# An antibody Fv against a DUF3850 domain-containing protein

The target was a DUF3850 domain-containing protein from Bacteria candidate phyla.

Target sequence: MEIKKKCWPEFFEKFCSGERTLELRLADFDLKTGDTLVFEEYDPATKQYTGRSASFRCNKVEPSAQDPLRFYSAEDVRKHGFWLIELEKE

Starting Fv, numbered sequentially along each chain: VH: QVQLQQSGPELVRPGVSVKISCKGSGYDFTKHDMHWVKQSHAKSLEWIGVFNPREDKTNYNQKFKGRATMTVDKSSSTAYMELARLTSEDSAIYYCARANGKYPFLDQLDYWGQGTSVTVSS VL: DIVLTQSPASLAVSLGQRATISCRASESLRLLSLQFLNWFQQKPGQPPKLLISAGSNLQSGVPARFIGSGSGTDFSLNIHPVEEDDTAMYFCQQILSSPITFGGGTKLEIK

A model of the two together, with the target as the first chain:
């Protein structure tokens, strides 16, 4: 299954180079090991997609009830939890 | 080289506010979360909150919510933390500390300001 | 809130020997292979300095004689051999959940 997500430019570069292989996302969508995440590069300063994208295989997906990102409401955290994801560029 | 320079010591009366500044240099200020930490006389460390300059989002420790206000001025690479309605329990050293930008969920506070001493006396 | 309990509160160690500082979390700090625990050193009159991230990852510029270990709820910082410059307070910190919390600190003295 292929799932599209925004990725900020500085993290997009690190994922593409292999320097960053871990991602944490609110689990308001279905995800399993073996799915593909397509990161679409999105600049929060301009609020626009840059036109770059890259595909990553989810080698491992682990659910979490904890919010290390710290910016979600308590309701969203309880309702969804998070996906902690190990990624490999396809 | 990364540096965080904080404003100088504050001596204030109970009931007033204090606003502490933290100027970042040597890195892209807008790509690193900024944390604020209180260190009381007993050496204990308390987290006040975090500011994400990418989306202008904050998260406050409930103990400080409603009294602490964190803001940034991106043009001057300066973070601010204002603490209102001060009491003697607020006498402490206040630090800013930046998060490492590699993994935002692994906030490795790799650089800290020198600290700002706040003394609340009647 | 996740409570971090450090022990001992203080210790005195002879130069060249081993210092061991313990940090116990009220709940597991592990997700996947990651341990959401950091160690800081704070010398008198200075801000905290990051020593160890993710339980065991040594920060750049920190001597290899600082060794973080442990997982889940039980973590330790070992300093071997202890040097004069190691006189400081040491804190563990969890970053798994908000609010971020710190241990109560351990004072290390060289006797």
């Amino acid at each position: 299954m292929e799932i599209k997500k925004k990725c900020w430019p500085e993290f997009f570069e690190k994922f593409c180079s292999g320097e960053r292989t871990l991602e944490l996302r609110l689990a308001d969508f279905d995800l399993k090991t073996g799915d593909t995440l397509v990161f679409e590069e999105y600049d929060p300063a301009t609020k626009q997609y840059t036109g770059r994208s890259a595909s990553f295989r989810c080698n491992k997906v682990e659910p979490s009830a904890q919010d290390p990102l710290r910016f979600y409401s308590a309701e969203d955290v309880r309702k969804h939890g998070f996906w902690l994801i190990e990624l490999e560029k396809e | 080289q990364v540096q965080l320079q904080q404003s100088g010591p504050e001596l204030v009366r109970p009931g007033v506010s204090v606003k502490i500044s933290c100027k970042g240099s040597g890195y892209d200020f807008t790509k690193h979360d900024m944390h604020w930490v209180k260190q009381s006389h007993a050496k204990s460390l308390e987290w006040i909150g975090v500011f994400n300059p990418r989306e202008d989002k904050t998260n406050y420790n409930q103990k400080f919510k409603g009294r602490a206000t964190m803001t940034v001025d991106k043009s001057s690479s300066t973070a601010y933390m204002e603490l209102a309605r001060l009491t003697s329990e607020d006498s402490a050293i206040y630090y800013c500390a930046r998060a490492n930008g590699k993994y935002p969920f692994l906030d490795q506070l790799d650089y800290w300001g020198q600290g700002t001493s706040v003394t609340v006396s009647s | 809130d996740i409570v971090l309990t450090q022990s001992p509160a203080s210790l005195a160690v002879s130069l060249g020997q081993r210092a061991t500082i313990s940090c116990r979390a009220s709940e597991s700090l592990r997700l996947l292979s990651l341990q959401f625990l950091n160690w800081f050193q704070q010398k008198p009159g200075q801000p905290p300095k990051l020593l160890i991230s993710a339980g065991s990852n040594l920060q750049s510029g920190v001597p290899a004689r600082f060794i973080g270990s442990g997982s889940g709820t039980d973590f330790s910082l070992n300093i071997h051999p202890v040097e004069e410059d190691d006189t400081a307070m040491y804190f563990c910190q969890q970053i798994l959940s908000s609010p971020i919390t710190f241990g109560g600190g351990t004072k290390l003295e060289i006797k």

All structures and binding effects here were computed, not measured, and may be mistaken.

## CDR-H2 and CDR-L1

The first trial, VH K57I, was predicted to weaken binding relative to the starting design, which remained the parent. Lysine and isoleucine both rested against target F71 from this CDR-H2 position, so the contacts left the penalty unexplained.

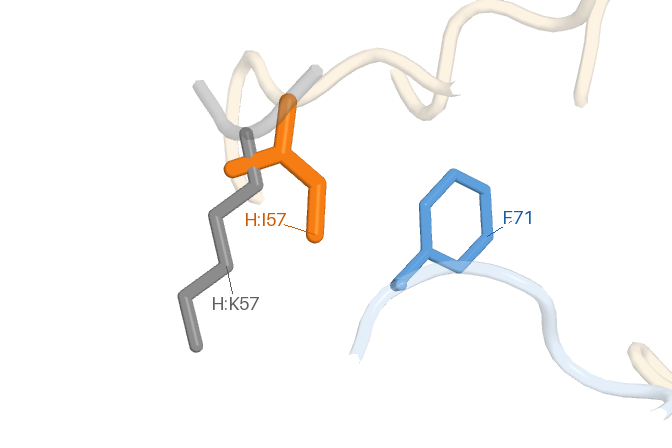
VH K57I beside target F71, with the old side chain gray, the new one orange and target residues blue. Only one of the repeated predictions is pictured each time, with dashes for its possible hydrogen bonds; the text goes by what most predictions agree on, which may be fewer bonds.

VL L32Q was strongly disfavored by the calculation. This CDR-L1 leucine had lain against target K60, E62 and L84, with its backbone hydrogen-bonded to E62. The variant could not be docked reliably, perhaps because a polar amide made a poor cover for L84.

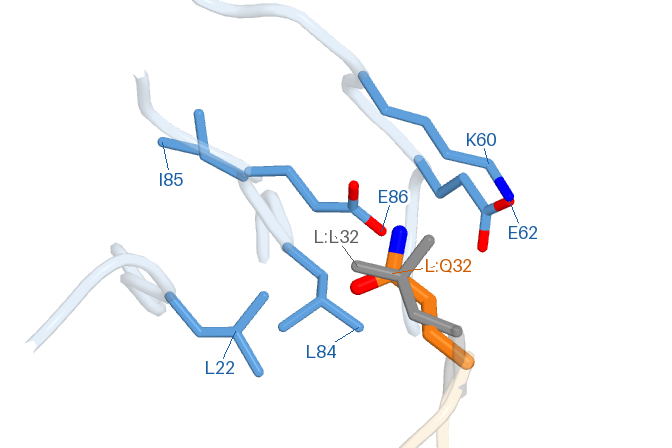
VL L32Q with target L22, K60, E62 and L84.

VH N59S, in CDR-H2, was predicted to be advantageous and became the parent. Like asparagine, the smaller serine touched target R70 and F71 and hydrogen-bonded to the R70 backbone. Nothing in these contacts accounted for the gain.

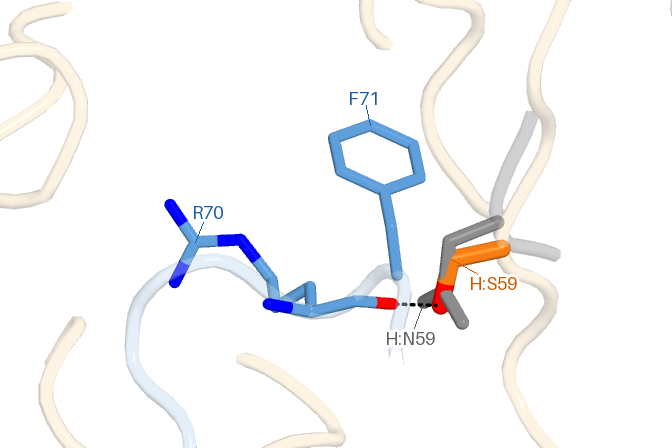
VH N59S with target R70 and F71.

## The target's strands around L22 and L84

In CDR-H3, VH Y103Q was predicted to weaken binding. Glutamine kept tyrosine's contacts with target R20 and L22 and its hydrogen bonds to the T21 and L22 backbone, even adding one to T21. However, VH S59 lost its bond to target R70. The extra polar contact may not have repaid the loss of a broad aromatic surface.

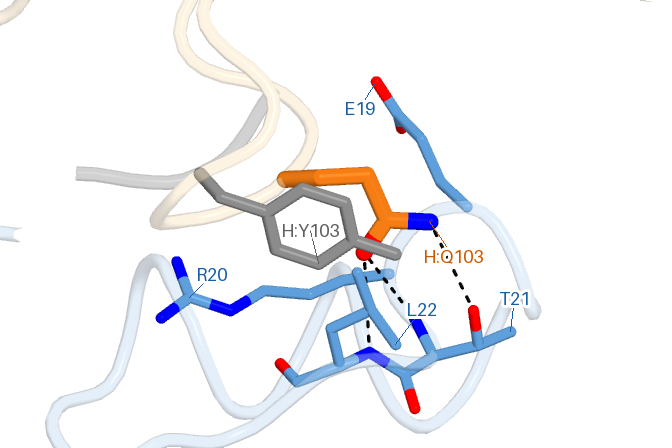
VH Y103Q with target R20, T21 and L22.

The calculation found VL L31N highly damaging. The leucine had sat against target S64 and L84, and asparagine yielded no dependable model of the complex. As at neighboring VL position 32, the result suggested a need for nonpolar cover over L84.

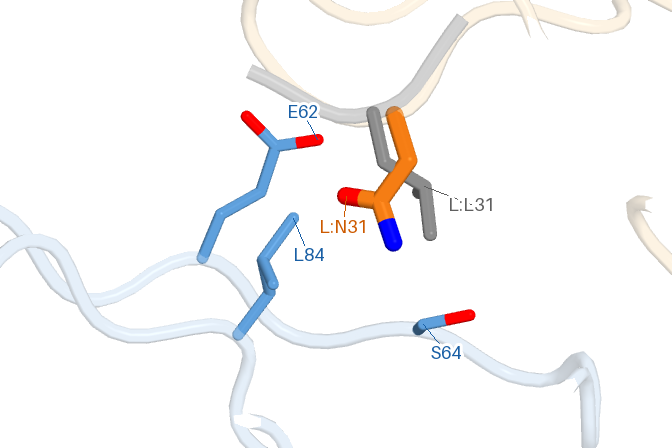
VL L31N laid onto the parent's pose, with target E62, S64 and L84.

VH F105L was predicted to weaken binding greatly. From CDR-H3, the phenylalanine had reached target L22, E23, L24, P68, L69 and L84, whereas leucine reached only L24 and L69. Nearby VH Y103 also lost contacts. Hydrophobicity alone was evidently insufficient, and this leucine-rich site probably needed the ring's size and shape.

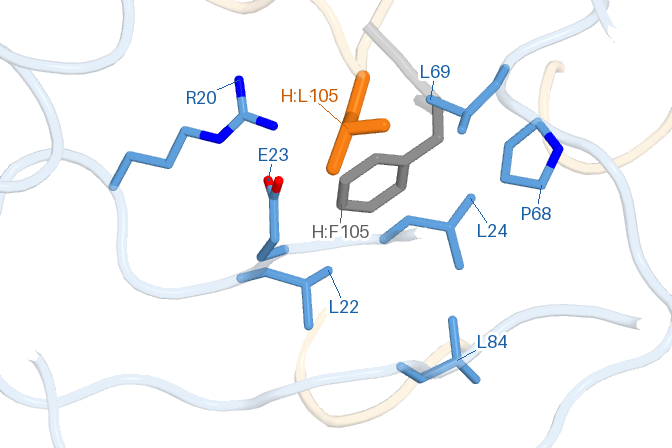
VH F105L with target L22, L24, P68, L69 and L84.

## CDR-H2 at target W8 and F71

A large predicted loss of binding followed VH R54F. Arginine had lain against target W8 while forming a salt bridge with E10 on the adjoining helix. Phenylalanine kept W8 and reached P44, but could offer E10 no charge, which was a likely cost.

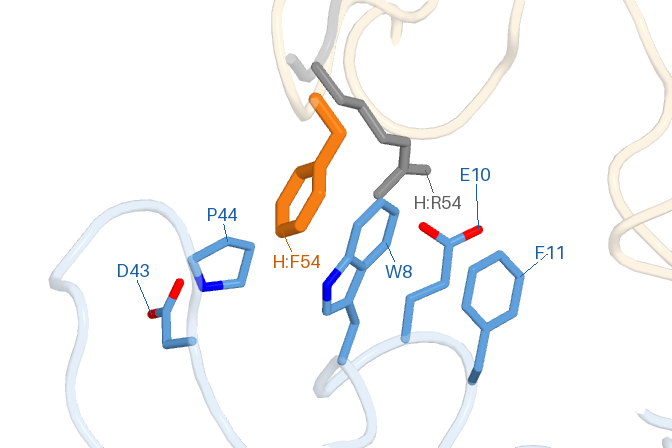
VH R54F with target W8, E10 and P44.

The calculation strongly disfavored VH S59Y. Serine had hydrogen-bonded to the backbone of target R70, close beside F71, while the tyrosine variant had no trustworthy binding geometry. The ring may have been too bulky for a space that accepted serine and asparagine.

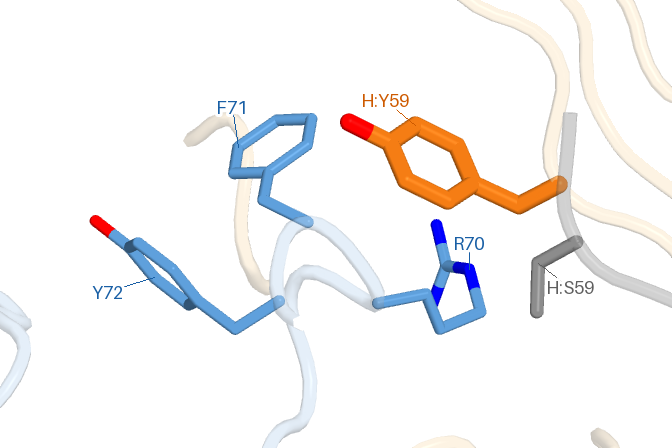
VH S59Y with target R70, F71 and Y72.

## The heavy-chain loops near target E10 and R20

The paired mutations VH S59N/Y103D were predicted to be damaging. Asparagine preserved serine's contacts. Aspartate formed a salt bridge with target R20 but gave up tyrosine's packing against R20 and L22 and its hydrogen bonds to the target backbone. That trade was a plausible cause, although this trial could not separate the mutations.

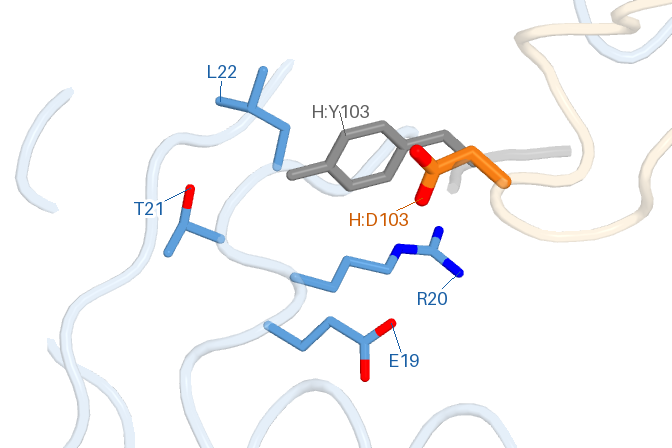
VH Y103D with target R20, T21 and L22.

VH D33H/P104T was predicted to weaken binding sharply. In CDR-H1, histidine pressed against target F71, which aspartate had only grazed. In CDR-H3, threonine met target F11 in place of proline's partners, R20 and L69. Hydrogen bonds to the target backbone also shifted or disappeared, and either mutation could have been responsible.

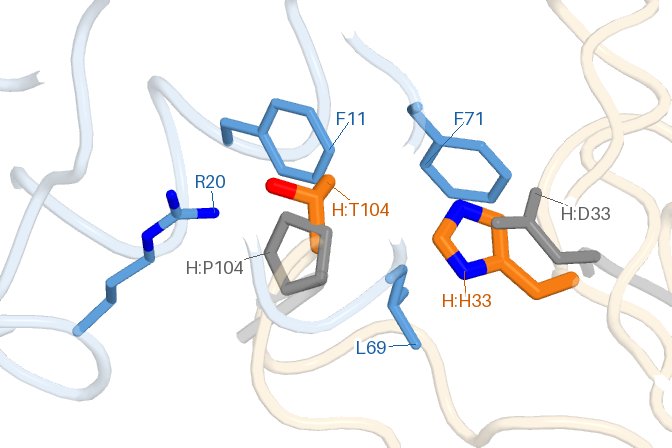
VH D33H/P104T with target F11, R20, L69 and F71.

VH R54M was disfavored by the calculation. Methionine retained the contact with target W8 but lost the salt bridge to E10. Both neutral replacements had now fallen short, suggesting that the charge mattered. Flexible methionine cost less than phenylalanine, perhaps because it better resembled arginine's shape.

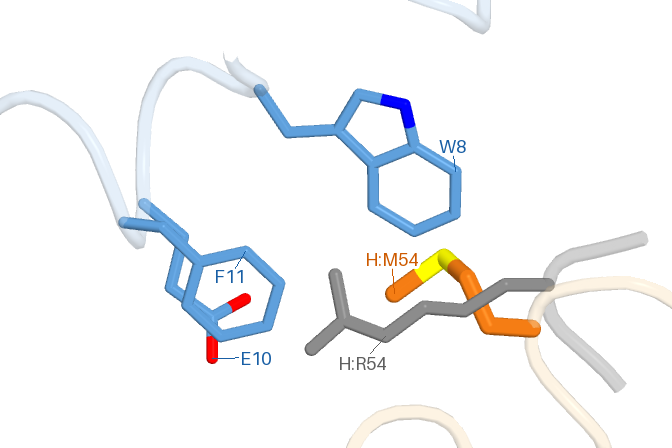
VH R54M with target W8, E10 and F11.

Together, VH Y103R/VL I95L were predicted to be severely damaging. The tyrosine had covered target R20 and L22, and the backbone of the CDR-L3 isoleucine had hydrogen-bonded to target R70. No reliable complex emerged. The new arginine might have repelled R20, but an effect of the VL mutation could not be excluded.

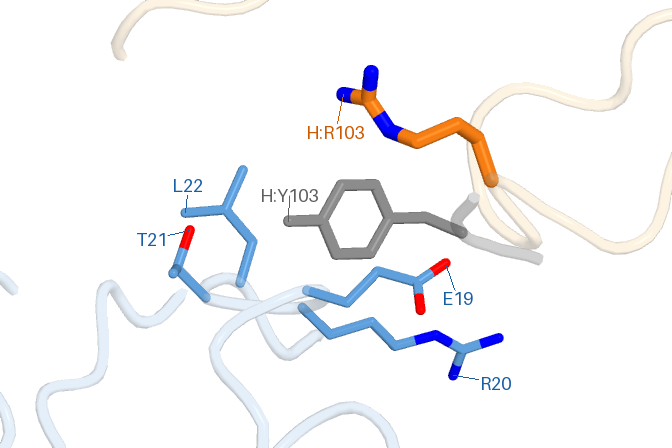
VH Y103R laid onto the parent's pose, with target R20, T21 and L22.

VH K31R/P104D was predicted to strengthen binding, and both mutations were carried forward. In CDR-H1, lysine had scarcely reached target E10, whereas arginine lay against it and formed a salt bridge. Aspartate kept proline's contact with target L69, added F11 and paired with the charge of R20, despite coming close to the like charge of target E23. Better charge matching probably helped, but neither mutation was tested alone.

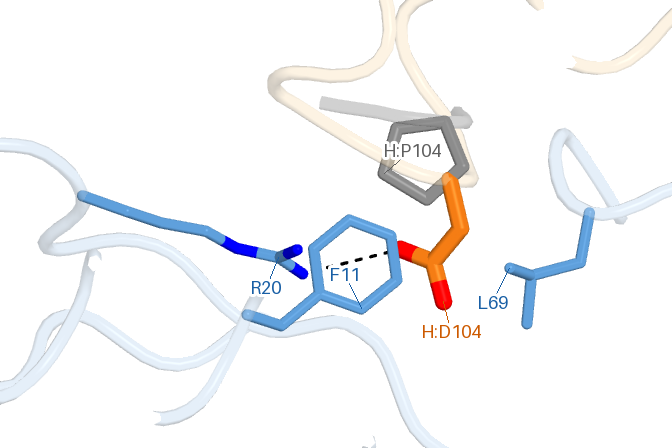
VH P104D with target F11, R20 and L69.

## Around the target's Q66–F71 loop

On this parent, VH S59N was favored by the calculation and was kept, restoring the starting residue. Its contacts with target R70 and F71 matched those of serine. Elsewhere, VH K102 gained hydrogen bonds to target E19 and R20, while VL E27 lost one to target Q66. The reversal of the earlier preference suggested that the choice depended on the surrounding sequence.

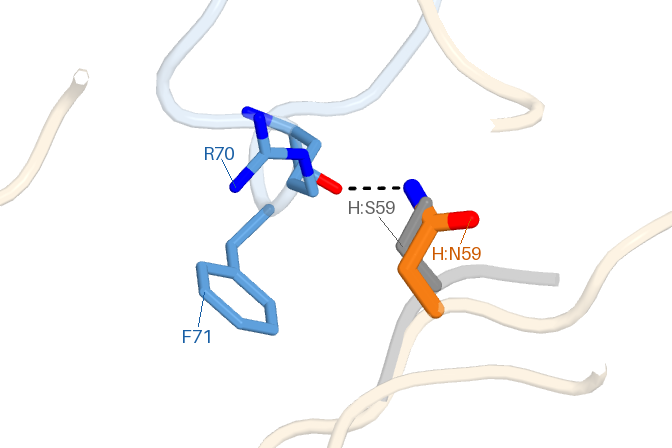
VH S59N with target R70 and F71.

Tried again, VH K57I was predicted to be tolerated, with essentially no change, and the parent kept its lysine. Both side chains again touched target F71. In neither background did the more hydrophobic residue offer an advantage.

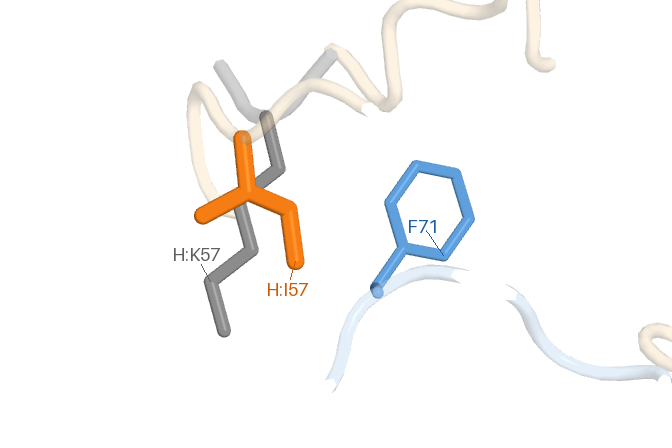
VH K57I with target F71.

VL L96G, in CDR-L3, was predicted to weaken binding. Leucine had leaned on target Q66, while glycine only brushed Q66, D67 and P68. New polar contacts from CDR-L1 apparently failed to offset the missing side chain, and glycine may also have loosened the loop.

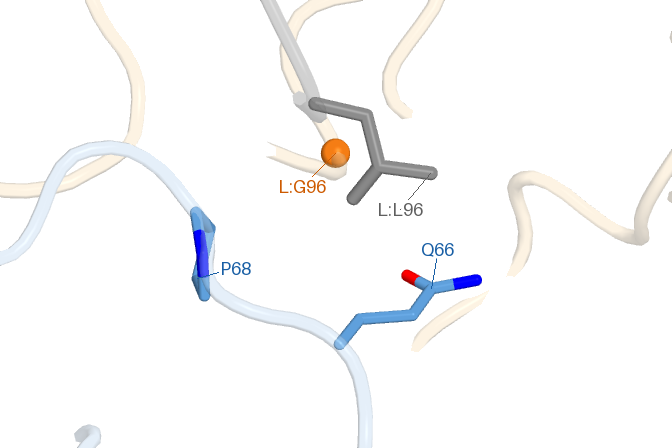
VL L96G with target Q66 and P68.

VH D104Y incurred a heavy predicted penalty and was not kept. Tyrosine touched target F11, R20 and L69 and hydrogen-bonded to the L24 backbone, but the salt bridge to R20 was gone. A compact, charged side chain appeared to suit this site better than a bulky ring.

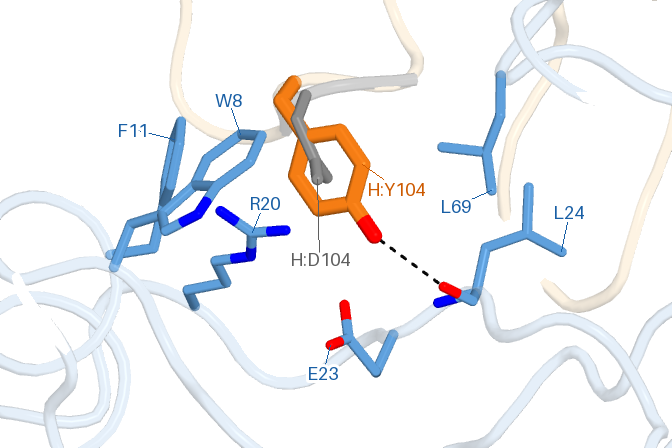
VH D104Y with target F11, R20, L24 and L69.

## The interface as a whole

The best design differed from the start only by VH K31R/P104D. It had a confidently modelled interface and was predicted to bind much more strongly.

Final Fv: VH: QVQLQQSGPELVRPGVSVKISCKGSGYDFTRHDMHWVKQSHAKSLEWIGVFNPREDKTNYNQKFKGRATMTVDKSSSTAYMELARLTSEDSAIYYCARANGKYDFLDQLDYWGQGTSVTVSS VL: DIVLTQSPASLAVSLGQRATISCRASESLRLLSLQFLNWFQQKPGQPPKLLISAGSNLQSGVPARFIGSGSGTDFSLNIHPVEEDDTAMYFCQQILSSPITFGGGTKLEIK

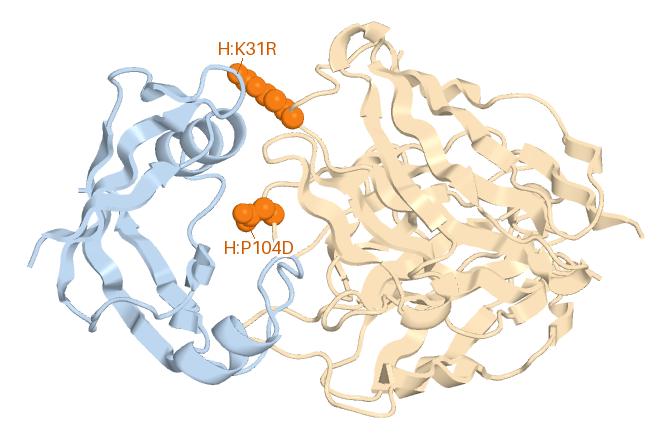
The final complex, with the target pale blue, the binder pale orange and side chains that differ from the start as orange spheres.

The predictions favored nonpolar cover over the target's strands: phenylalanine at VH 105 against L22, L24, P68 and L69, tyrosine at VH 103 against R20 and L22, and leucines at VL 31 and 32 over L84. Around this center they favored complementary charges, with arginine at VH 54 facing target E10 and, as a pair, arginine at VH 31 facing E10 and aspartate at VH 104 facing target R20.

Along the target's Q66–F71 loop, the calculation preferred leucine to glycine at VL 96 and a small hydrogen-bonding residue at VH 59, with asparagine ahead in the final background. The changes it advised against were polar replacements for the CDR-L1 leucines, loss of the rings at VH 103 and 105, neutral residues at VH 54, and bulky tyrosine at VH 59 or 104.